Client: The target is a bacterial tail assembly chaperone, with this sequence: MYIHLDTKEYPVTEVDIRERHPNTMFGMPFIPTEHYVPVEPSETPTYDAHTQKPIEIEPIEIEGVWRQQWAVVPLTAEELAELQRQREAEAAALVPKSCTRRQGRLALLAYGLLDDAESAIVAITDAAAKREAQIEYEADTWERSNPFLASLWTQLGGTPQSLDEAFALAVTL

My starting minibinder is: QHFSLTEKAKILVELVIERGFDPDFAYKGLQKHLAKSKDKKERKEIEELIKIVEEEMEKRAKEAAQ

In silico complex, binder last:
């Protein structure tokens, strides 16, 4: 990377310099015109990746050598929200996507909710809805994304988090 | 595989203490097991397990307030 001494434009690449001076022969190795000087790289500073980021700031000349400079700045609200979304997605990827019906029923049993779950299905008054609930409950595989299981779990006093936890328990049974 | 009420309660305590799971939902499950228990010794065992979770709930609430 180069800095333009007159304008202080930075960064300027070899490609940029060649494009700006199409009639100049730069040779090999590449030697820029007197207006451009190389900027020496510097180490990225220490920072807290949870709350901060390094940004490049204007290079500084020390003893005839131009050096890359860094600052540590707080993450913006948008960047914090994106980081949180990434952490949530990573946590969600660790939740089992399914368990067997046996495992699911054993997890309900461990929580003391098996009888309550089955009673809730029996208590459905709409015959079509009751039959659909029975089909989903009797399936060989229970999926974490199944809206019936989510609805049943909420009715039993659960949350999306405790359902994730219930699946994490179930796959160990 | 048949789990006693004490074994079910121990599973819930393990989830909270060792795996960091939601203590409120486990506490509700522990209360359900206690309510179903008729044996005096078994009830005492479950009550001791409930106290462990209550202490953890208090610890987490204290840490959250700091």
């Amino acid at each position: 990377m180069y800095i333009h001494l007159d304008t202080k434009e930075y960064p300027v690449t070899e490609v940029d310099i060649r494009e700006r001076h199409p009639n100049t022969m730069f040779g090999m190795p590449f030697i820029p015109t007197e207006h451009y000087v190389p900027v020496e790289p510097s180490e990225t500073p220490t920072y807290d990746a949870h709350t901060q980021k390094p940004i490049e700031i204007e290079p500084i000349e020390i003893e005839g050598v131009w050096r890359q400079q860094w600052a540590v700045v707080p993450l913006t609200a948008e960047e914090l929200a994106e980081l949180q979304r990434q952490r949530e997605a990573e946590a969600a990827a660790l939740v089992p996507k399914s368990c067997t019906r046996r495992q699911g029923r054993l997890a309900l049993l461990a929580y003391g909710l098996l009888d309550d779950a089955e009673s809730a299905i029996v208590a459905i008054t709409d015959a079509a809805a009751k039959r659909e609930a029975q089909i989903e409950y009797e399936a060989d595989t229970w999926e974490r994304s199944n809206p019936f299981l989510a609805s049943l779990w909420t009715q039993l006093g659960g949350t999306p988090q405790s359902l994730d936890e219930a699946f994490a328990l179930a796959v160990t049974l | 595989q048949h789990f006693s009420l004490t074994e079910k309660a121990k599973i819930l305590v393990e989830l909270v203490i060792e795996r960091g799971f939601d203590p409120d939902f486990a506490y509700k499950g522990l209360q359900k097991h206690l309510a179903k228990s008729k044996d005096k010794k078994e009830r005492k065992e479950i009550e001791e397990l409930i106290k462990i979770v209550e202490e953890e709930m208090e610890k987490r609430a204290k840490e959250a307030a700091q």

Consultant: None of the binders we discuss has been made or tested, so their structures and binding effects are all computed predictions.

Client: Is the binder with Q1S and F3Y worth synthesizing if my goal is tighter binding?

Consultant: Probably not; predicted binding looks unchanged. Both replacements sit in the binder's opening loop. Q1 only grazes the target's R102, and S1 has no lasting contact. Y3 settles against the target's L106, whereas F3 has no regular partner, but the pair brings no net benefit. The starting sequence remains the working design.

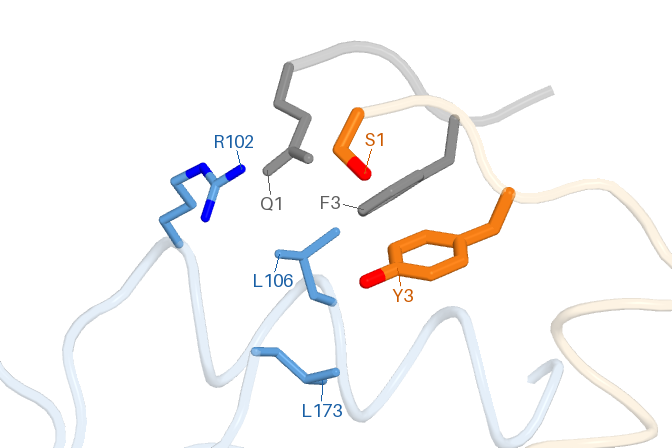
Q1S and F3Y are shown with target R102, L106 and L173, with old side chains in gray, new ones in orange and target residues in blue. In every panel, a dashed line is a polar contact in that particular model; the text follows the consensus of the predictions, so the two can differ.

Client: Is predicted binding diminished in the R19K design?

Consultant: No, it is predicted to be undiminished. R19, in the binder's first helix, brushes the target's A168, L169 and T172. Lysine keeps the positive charge but gives up those glancing contacts, which suggests they contribute little. We keep R19.

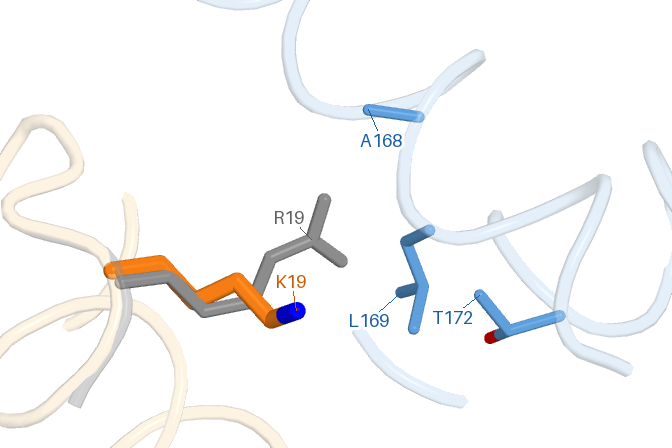
R19K is shown with target A168, L169 and T172.

Client: Say what H33M does to the interaction with the target.

Consultant: It is predicted to loosen it greatly. H33, in the binder's second helix, hydrogen bonds to the backbone of the target's A110. Methionine has no comparable polar group, so losing that bond is a plausible cause. This design has no reliable bound arrangement, however, so I cannot say where M33 goes. H33 stays.

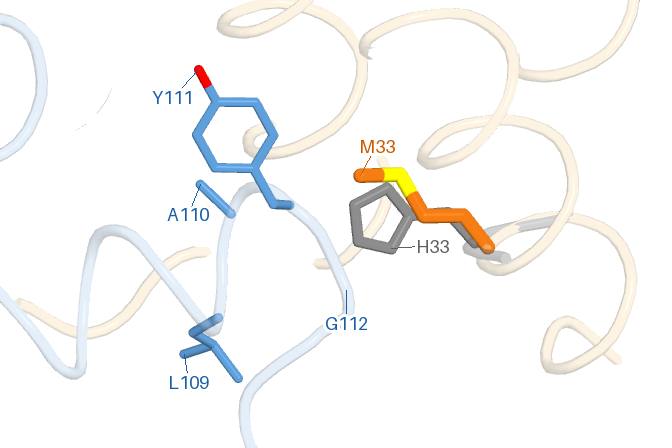
H33M is laid onto the earlier design's pose, with target L109, A110, Y111 and G112.

Client: Would you label H33Y a gain, a loss or neutral for binding?

Consultant: A large predicted loss. Again the binder's placement is uncertain, leaving no new contacts to compare with histidine's bond to target A110. Tyrosine can donate a hydrogen bond, but its hydroxyl lies much farther out on a larger ring. I infer that reach and size matter here as well as polarity. The working design is unchanged.

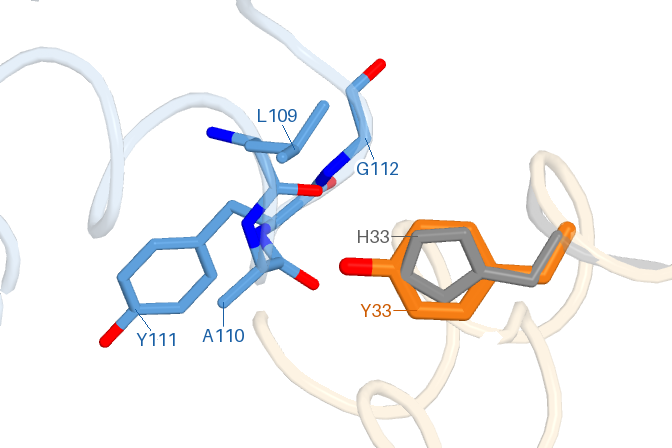
H33Y is overlaid on the earlier design's pose, beside target L109, A110, Y111 and G112.

Client: Is K32M worth making for tighter binding?

Consultant: No, it is expected to bind far worse. K32, in the binder's second helix, lies against the target's G112 and L113 and forms a salt bridge with its D116. Methionine offers a similarly long, flexible chain without the charge, and no dependable pose emerges. The salt bridge probably helps position the binder, and we retain K32.

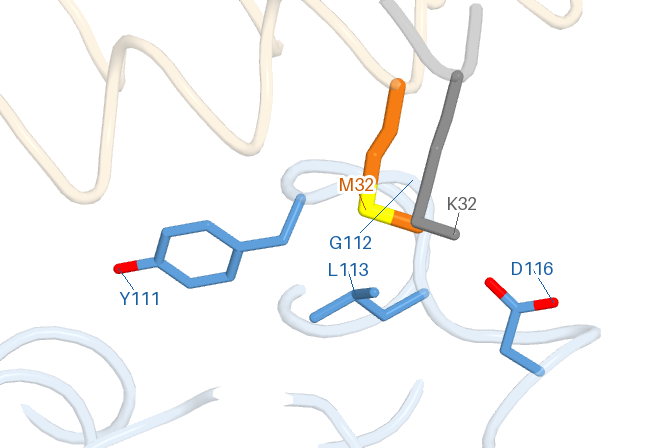
K32M is shown with target Y111, G112, L113 and D116.

Client: Does K8L diminish predicted binding?

Consultant: No; predicted binding is greatly enhanced. K8, in the binder's first helix, rests on the target's L109 and A110, placing a charged residue against nonpolar side chains. L8 keeps those contacts and also reaches the target's L106 and L173. Its branched hydrocarbon probably fills this leucine-rich patch better, with no charge to keep hydrated. K8L joins the working design.

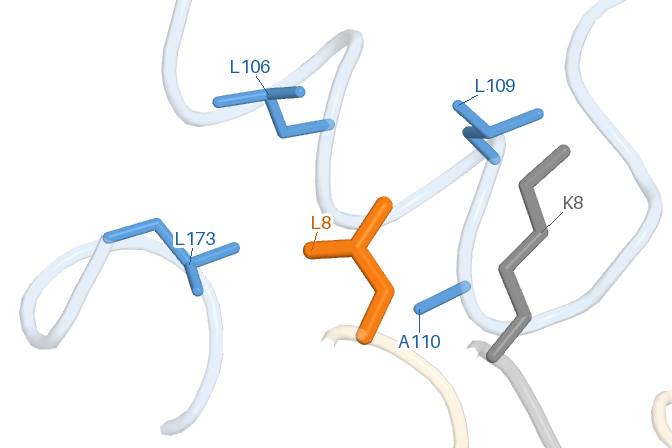
K8L is shown with target L106, L109, A110 and L173.

Client: What does L15K do to the interaction?

Consultant: Nothing notable; the modelled interaction holds. L15, in the binder's first helix, touches the target's L169, and so does K15, although the binder's I11 loses its contact with that same leucine. Lysine's hydrocarbon stem may stand in for leucine while its charged tip stays in water. With nothing gained, we keep L15.

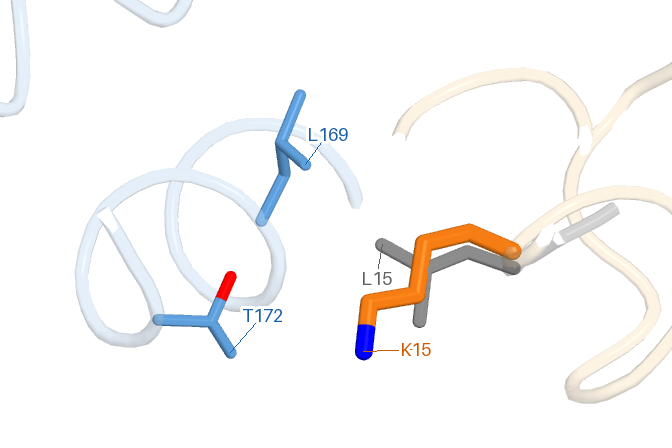
L15K is shown with target L169 and T172.

Client: Label D22R together with K32T as gain, loss or neutral.

Consultant: A loss in predicted binding. In the loop between the binder's first two helices, R22 preserves D22's backbone hydrogen bond to target E165 and adds packing and a hydrogen bond with target Q161. Binder L15 also picks up target Y111. However, T32 touches only the target's G112, giving up K32's contact with L113 and salt bridge to D116. I suspect the missing bridge, which would agree with K32M, but this design does not separate the replacements. Neither is kept.

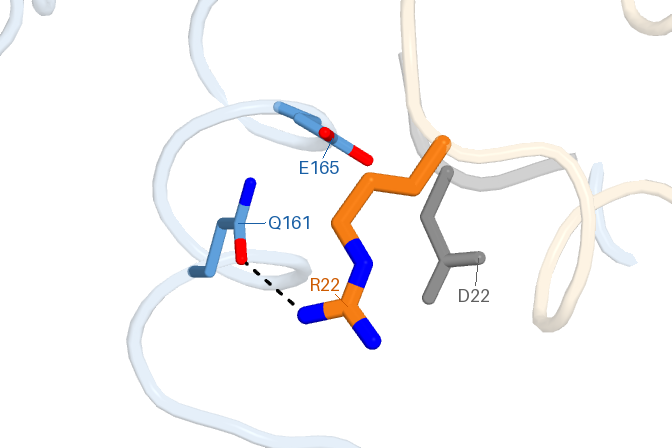
D22R is shown with target Q161 and E165.

Client: If I want tighter binding, should I synthesize the design with L15I and F21R?

Consultant: No, it is predicted to bind much worse. I15 meets the target's L169 as L15 does, and R21, in the binder's connecting loop, lies against the target's E165 as F21 does. The contacts therefore don't explain the drop. Isoleucine branches close to the helix backbone, and arginine swaps an aromatic ring for a flexible charged chain, so either could be responsible. We take neither.

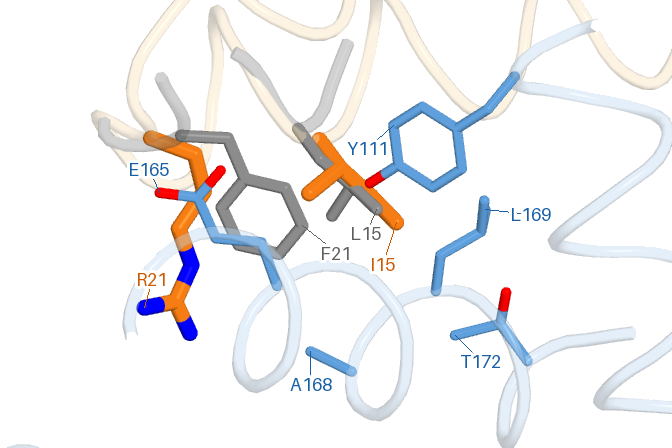
L15I and F21R are shown with target Y111, E165, A168, L169 and T172.

Client: Is binding expected to be diminished with T6V and H33F?

Consultant: Yes, sharply diminished in the prediction. Position 6, in the binder's first helix, has no sustained target contact with either residue. In the working design, H33 hydrogen bonds to the target backbone at L109, A110 and G112. F33 merely rests on A110, and binder I11 loses target L169. Phenylalanine's inability to make those bonds is the likelier cause, though T6V cannot be excluded. Both are set aside.

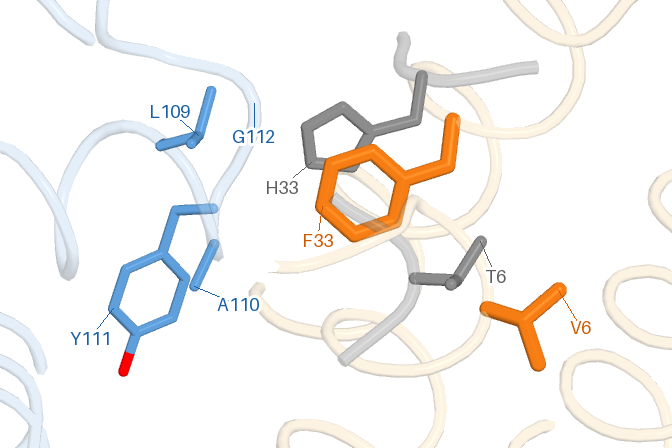
T6V and H33F are shown with target L109, A110, Y111 and G112.

Client: Tell me what F3E and L12F do to the interaction.

Consultant: Little overall; it is predicted to hold. In the working design, F3 now lies on the target's L106 and L173, and E3 lets go of both. In the binder's first helix, F12 extends L12's contact with target Y111 to include A110 and L169. Nearby, binder I11 gains target L173, but binder L8 loses target A110, and binder F25 loses target L113 and W153. The gains and losses may cancel, and the working design stands.

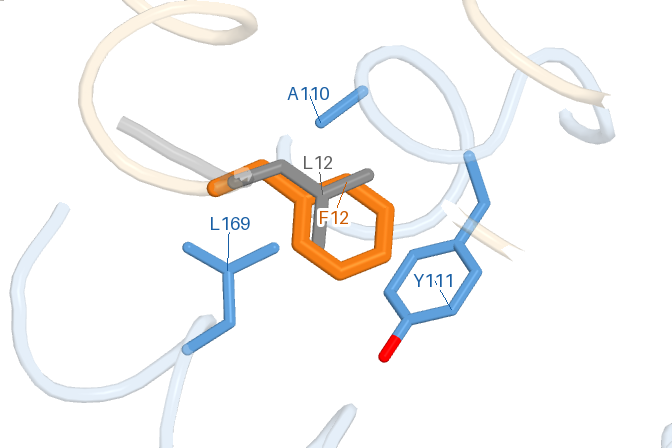
L12F is shown with target A110, Y111 and L169.

Client: Is F3M a gain, a loss or neutral?

Consultant: Neutral for predicted binding. Methionine keeps the binder's opening loop against the target's L173 but lacks phenylalanine's contact with its L106. That contact seems dispensable, perhaps because the binder's L8 already covers the same leucine. F3 stays.

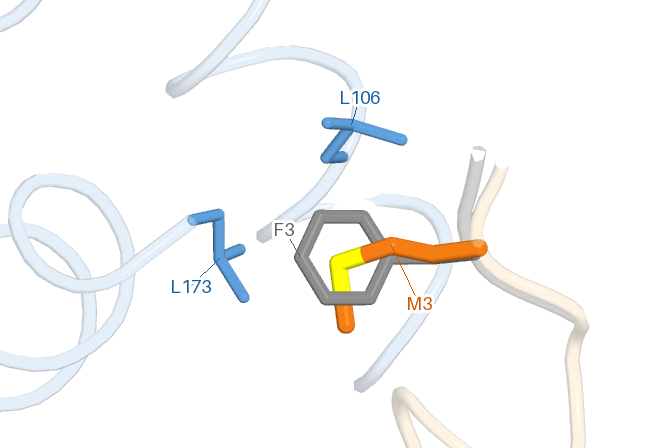
F3M is shown with target L106 and L173.

Client: Would D22N be worth synthesizing for a tighter binder?

Consultant: Probably not; computed binding is about the same. Both D22 and N22 make a backbone hydrogen bond to the target's E165. A bond through the binder's main chain need not depend on the side chain's charge, which may be why the neutral amide is tolerated. We keep D22.

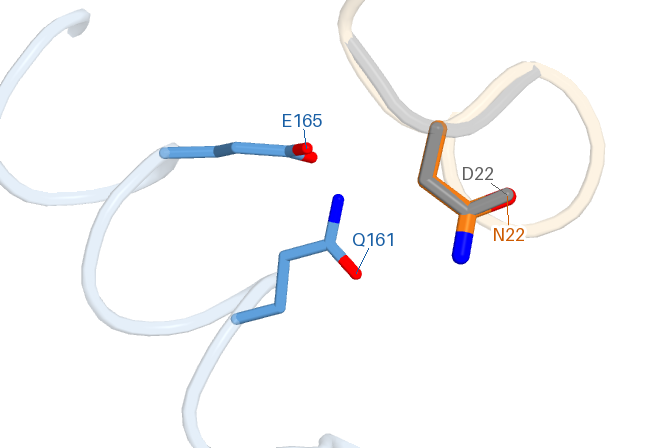
D22N is shown with target Q161 and E165.

Client: Is predicted binding diminished in the design with E7D and H33N?

Consultant: No; it is predicted to be enhanced. Neither E7 nor D7, in the binder's first helix, holds a target contact. N33 hydrogen bonds to the target backbone at L109 and A110, as H33 does, but drops the bond to G112. The compact amide may fit that backbone more comfortably, although the contacts alone don't explain the gain and E7D could contribute indirectly. Both replacements enter the working design alongside K8L.

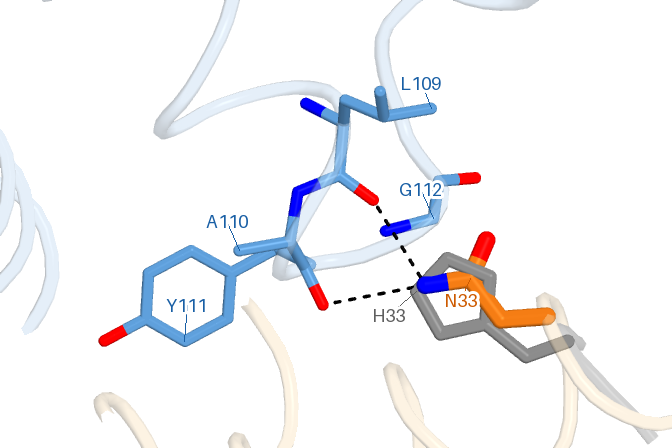
H33N is shown with target L109, A110, Y111 and G112.

Client: What does R19K do to the interaction in this working design?

Consultant: Nothing notable; the predicted interaction holds. Here the binder's R19 only skims the target's A168, and K19 has no persistent partner. As before, the position appears peripheral, so R19 remains.

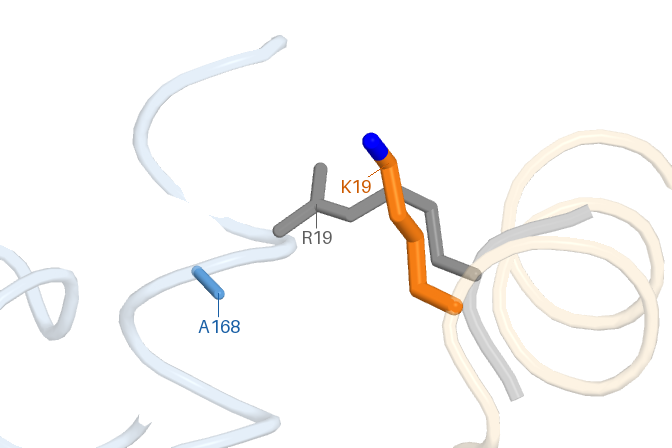
R19K is shown with target A168.

Client: How would you label A26F: gain, loss or neutral?

Consultant: A large loss in modelled binding. A26, in the binder's second helix, lightly touches the target's Y111, and the much larger F26 still only grazes Y111 and A110. Binder L12 gains target L169, but binder F3 loses target L106, and binder K32 no longer lies against target G112 and L113. The ring probably lacks room and shifts the surrounding interface. We retain alanine.

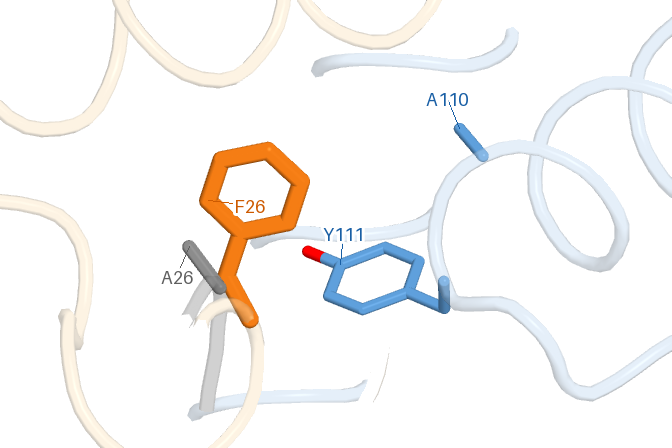
A26F is shown with target A110 and Y111.

Client: Is D22N with N33E worth making if I am after tighter binding?

Consultant: No, it is expected to bind far worse. N22 preserves the backbone bond to target E165. E33 touches the target's G112 but loses N33's bonds to the L109 and A110 backbone, while binder K32 loses its contact with G112. Since D22N alone is neutral in the earlier working design, N33E is the likely cause. A charged glutamate cannot donate hydrogen bonds to backbone carbonyls as asparagine can. Neither replacement is kept.

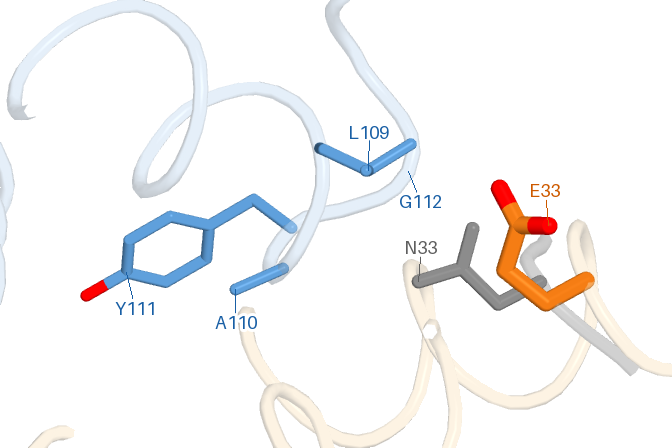
N33E is shown with target L109, A110, Y111 and G112.

Client: Do Y27H and E58V diminish predicted binding?

Consultant: No, it is computed to be undiminished. Position 27 is in the binder's second helix and position 58 in its third. Neither engages the target consistently before or after, which fits the lack of effect. The working design stays as it is.

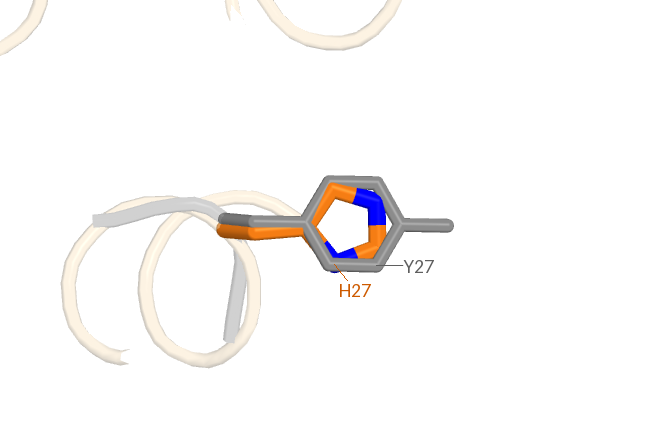
Y27H is shown with no target residue close enough to draw.

Client: Say what F3Y does to the interaction on its own.

Consultant: Nothing notable; it is predicted to hold. The binder's Y3 covers the target's L106 and L173 just as F3 does. The ring appears to supply the packing, with no evident benefit from the hydroxyl, so we keep F3.

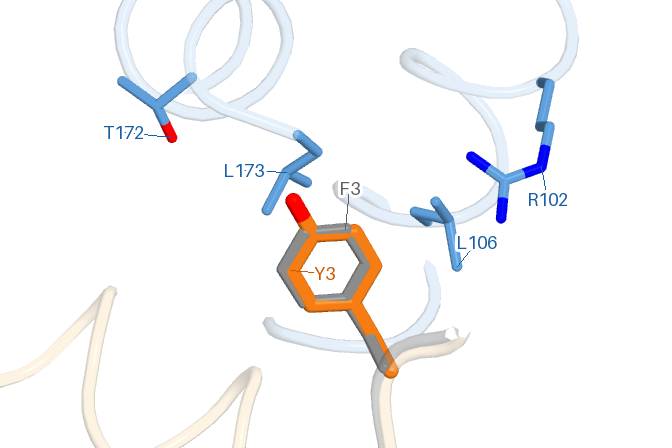
F3Y is shown with the old binder laid onto the new pose, beside target R102, L106, T172 and L173.

Client: Which design comes out best overall?

Consultant: The one carrying E7D, K8L and H33N. It is predicted to bind far better than the start, and its interface is modelled with confidence. Its sequence is: QHFSLTDLAKILVELVIERGFDPDFAYKGLQKNLAKSKDKKERKEIEELIKIVEEEMEKRAKEAAQ

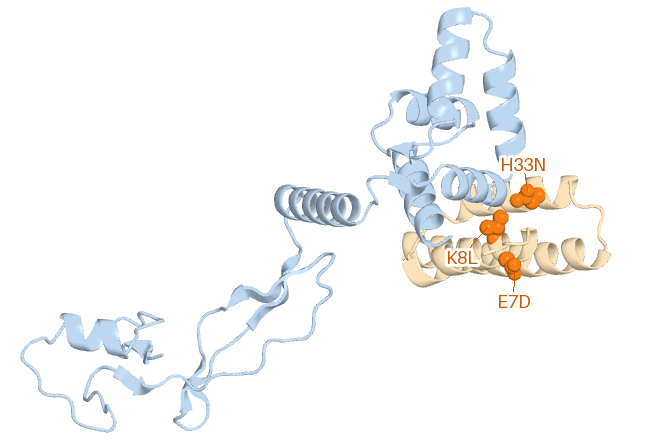
The whole final complex is shown with the target in pale blue, the binder in pale orange and the side chains changed by E7D, K8L and H33N as orange spheres.

Client: What does this target want from a binder?

Consultant: The predictions favor a nonpolar face bordered by well-placed polar groups. Leucine at binder position 8, against the target's L106, L109, A110 and L173, is the clearest gain. The binder's L5, I11, L12 and L15 extend that face across target L109, Y111 and L169. Binder F21 rests on target E165 and A168, and binder F25 nestles among target residues including Y111, L113 and W153, though no replacement probes F25.

At binder position 33, the predictions favor a compact hydrogen bond donor for the target backbone at L109 and A110: histidine serves, and asparagine paired with E7D does better. At position 32 they favor lysine opposite target D116. The binder's K36 makes a neighboring salt bridge with target D115, though its contribution is not isolated. Binder positions 3 and 19 look forgiving, and position 22 accepts aspartate or asparagine.

The predictions argue against methionine, large aromatics or glutamate at binder position 33, against removing the charge at 32, against a bulky ring at 26, and against combining L15I with F21R.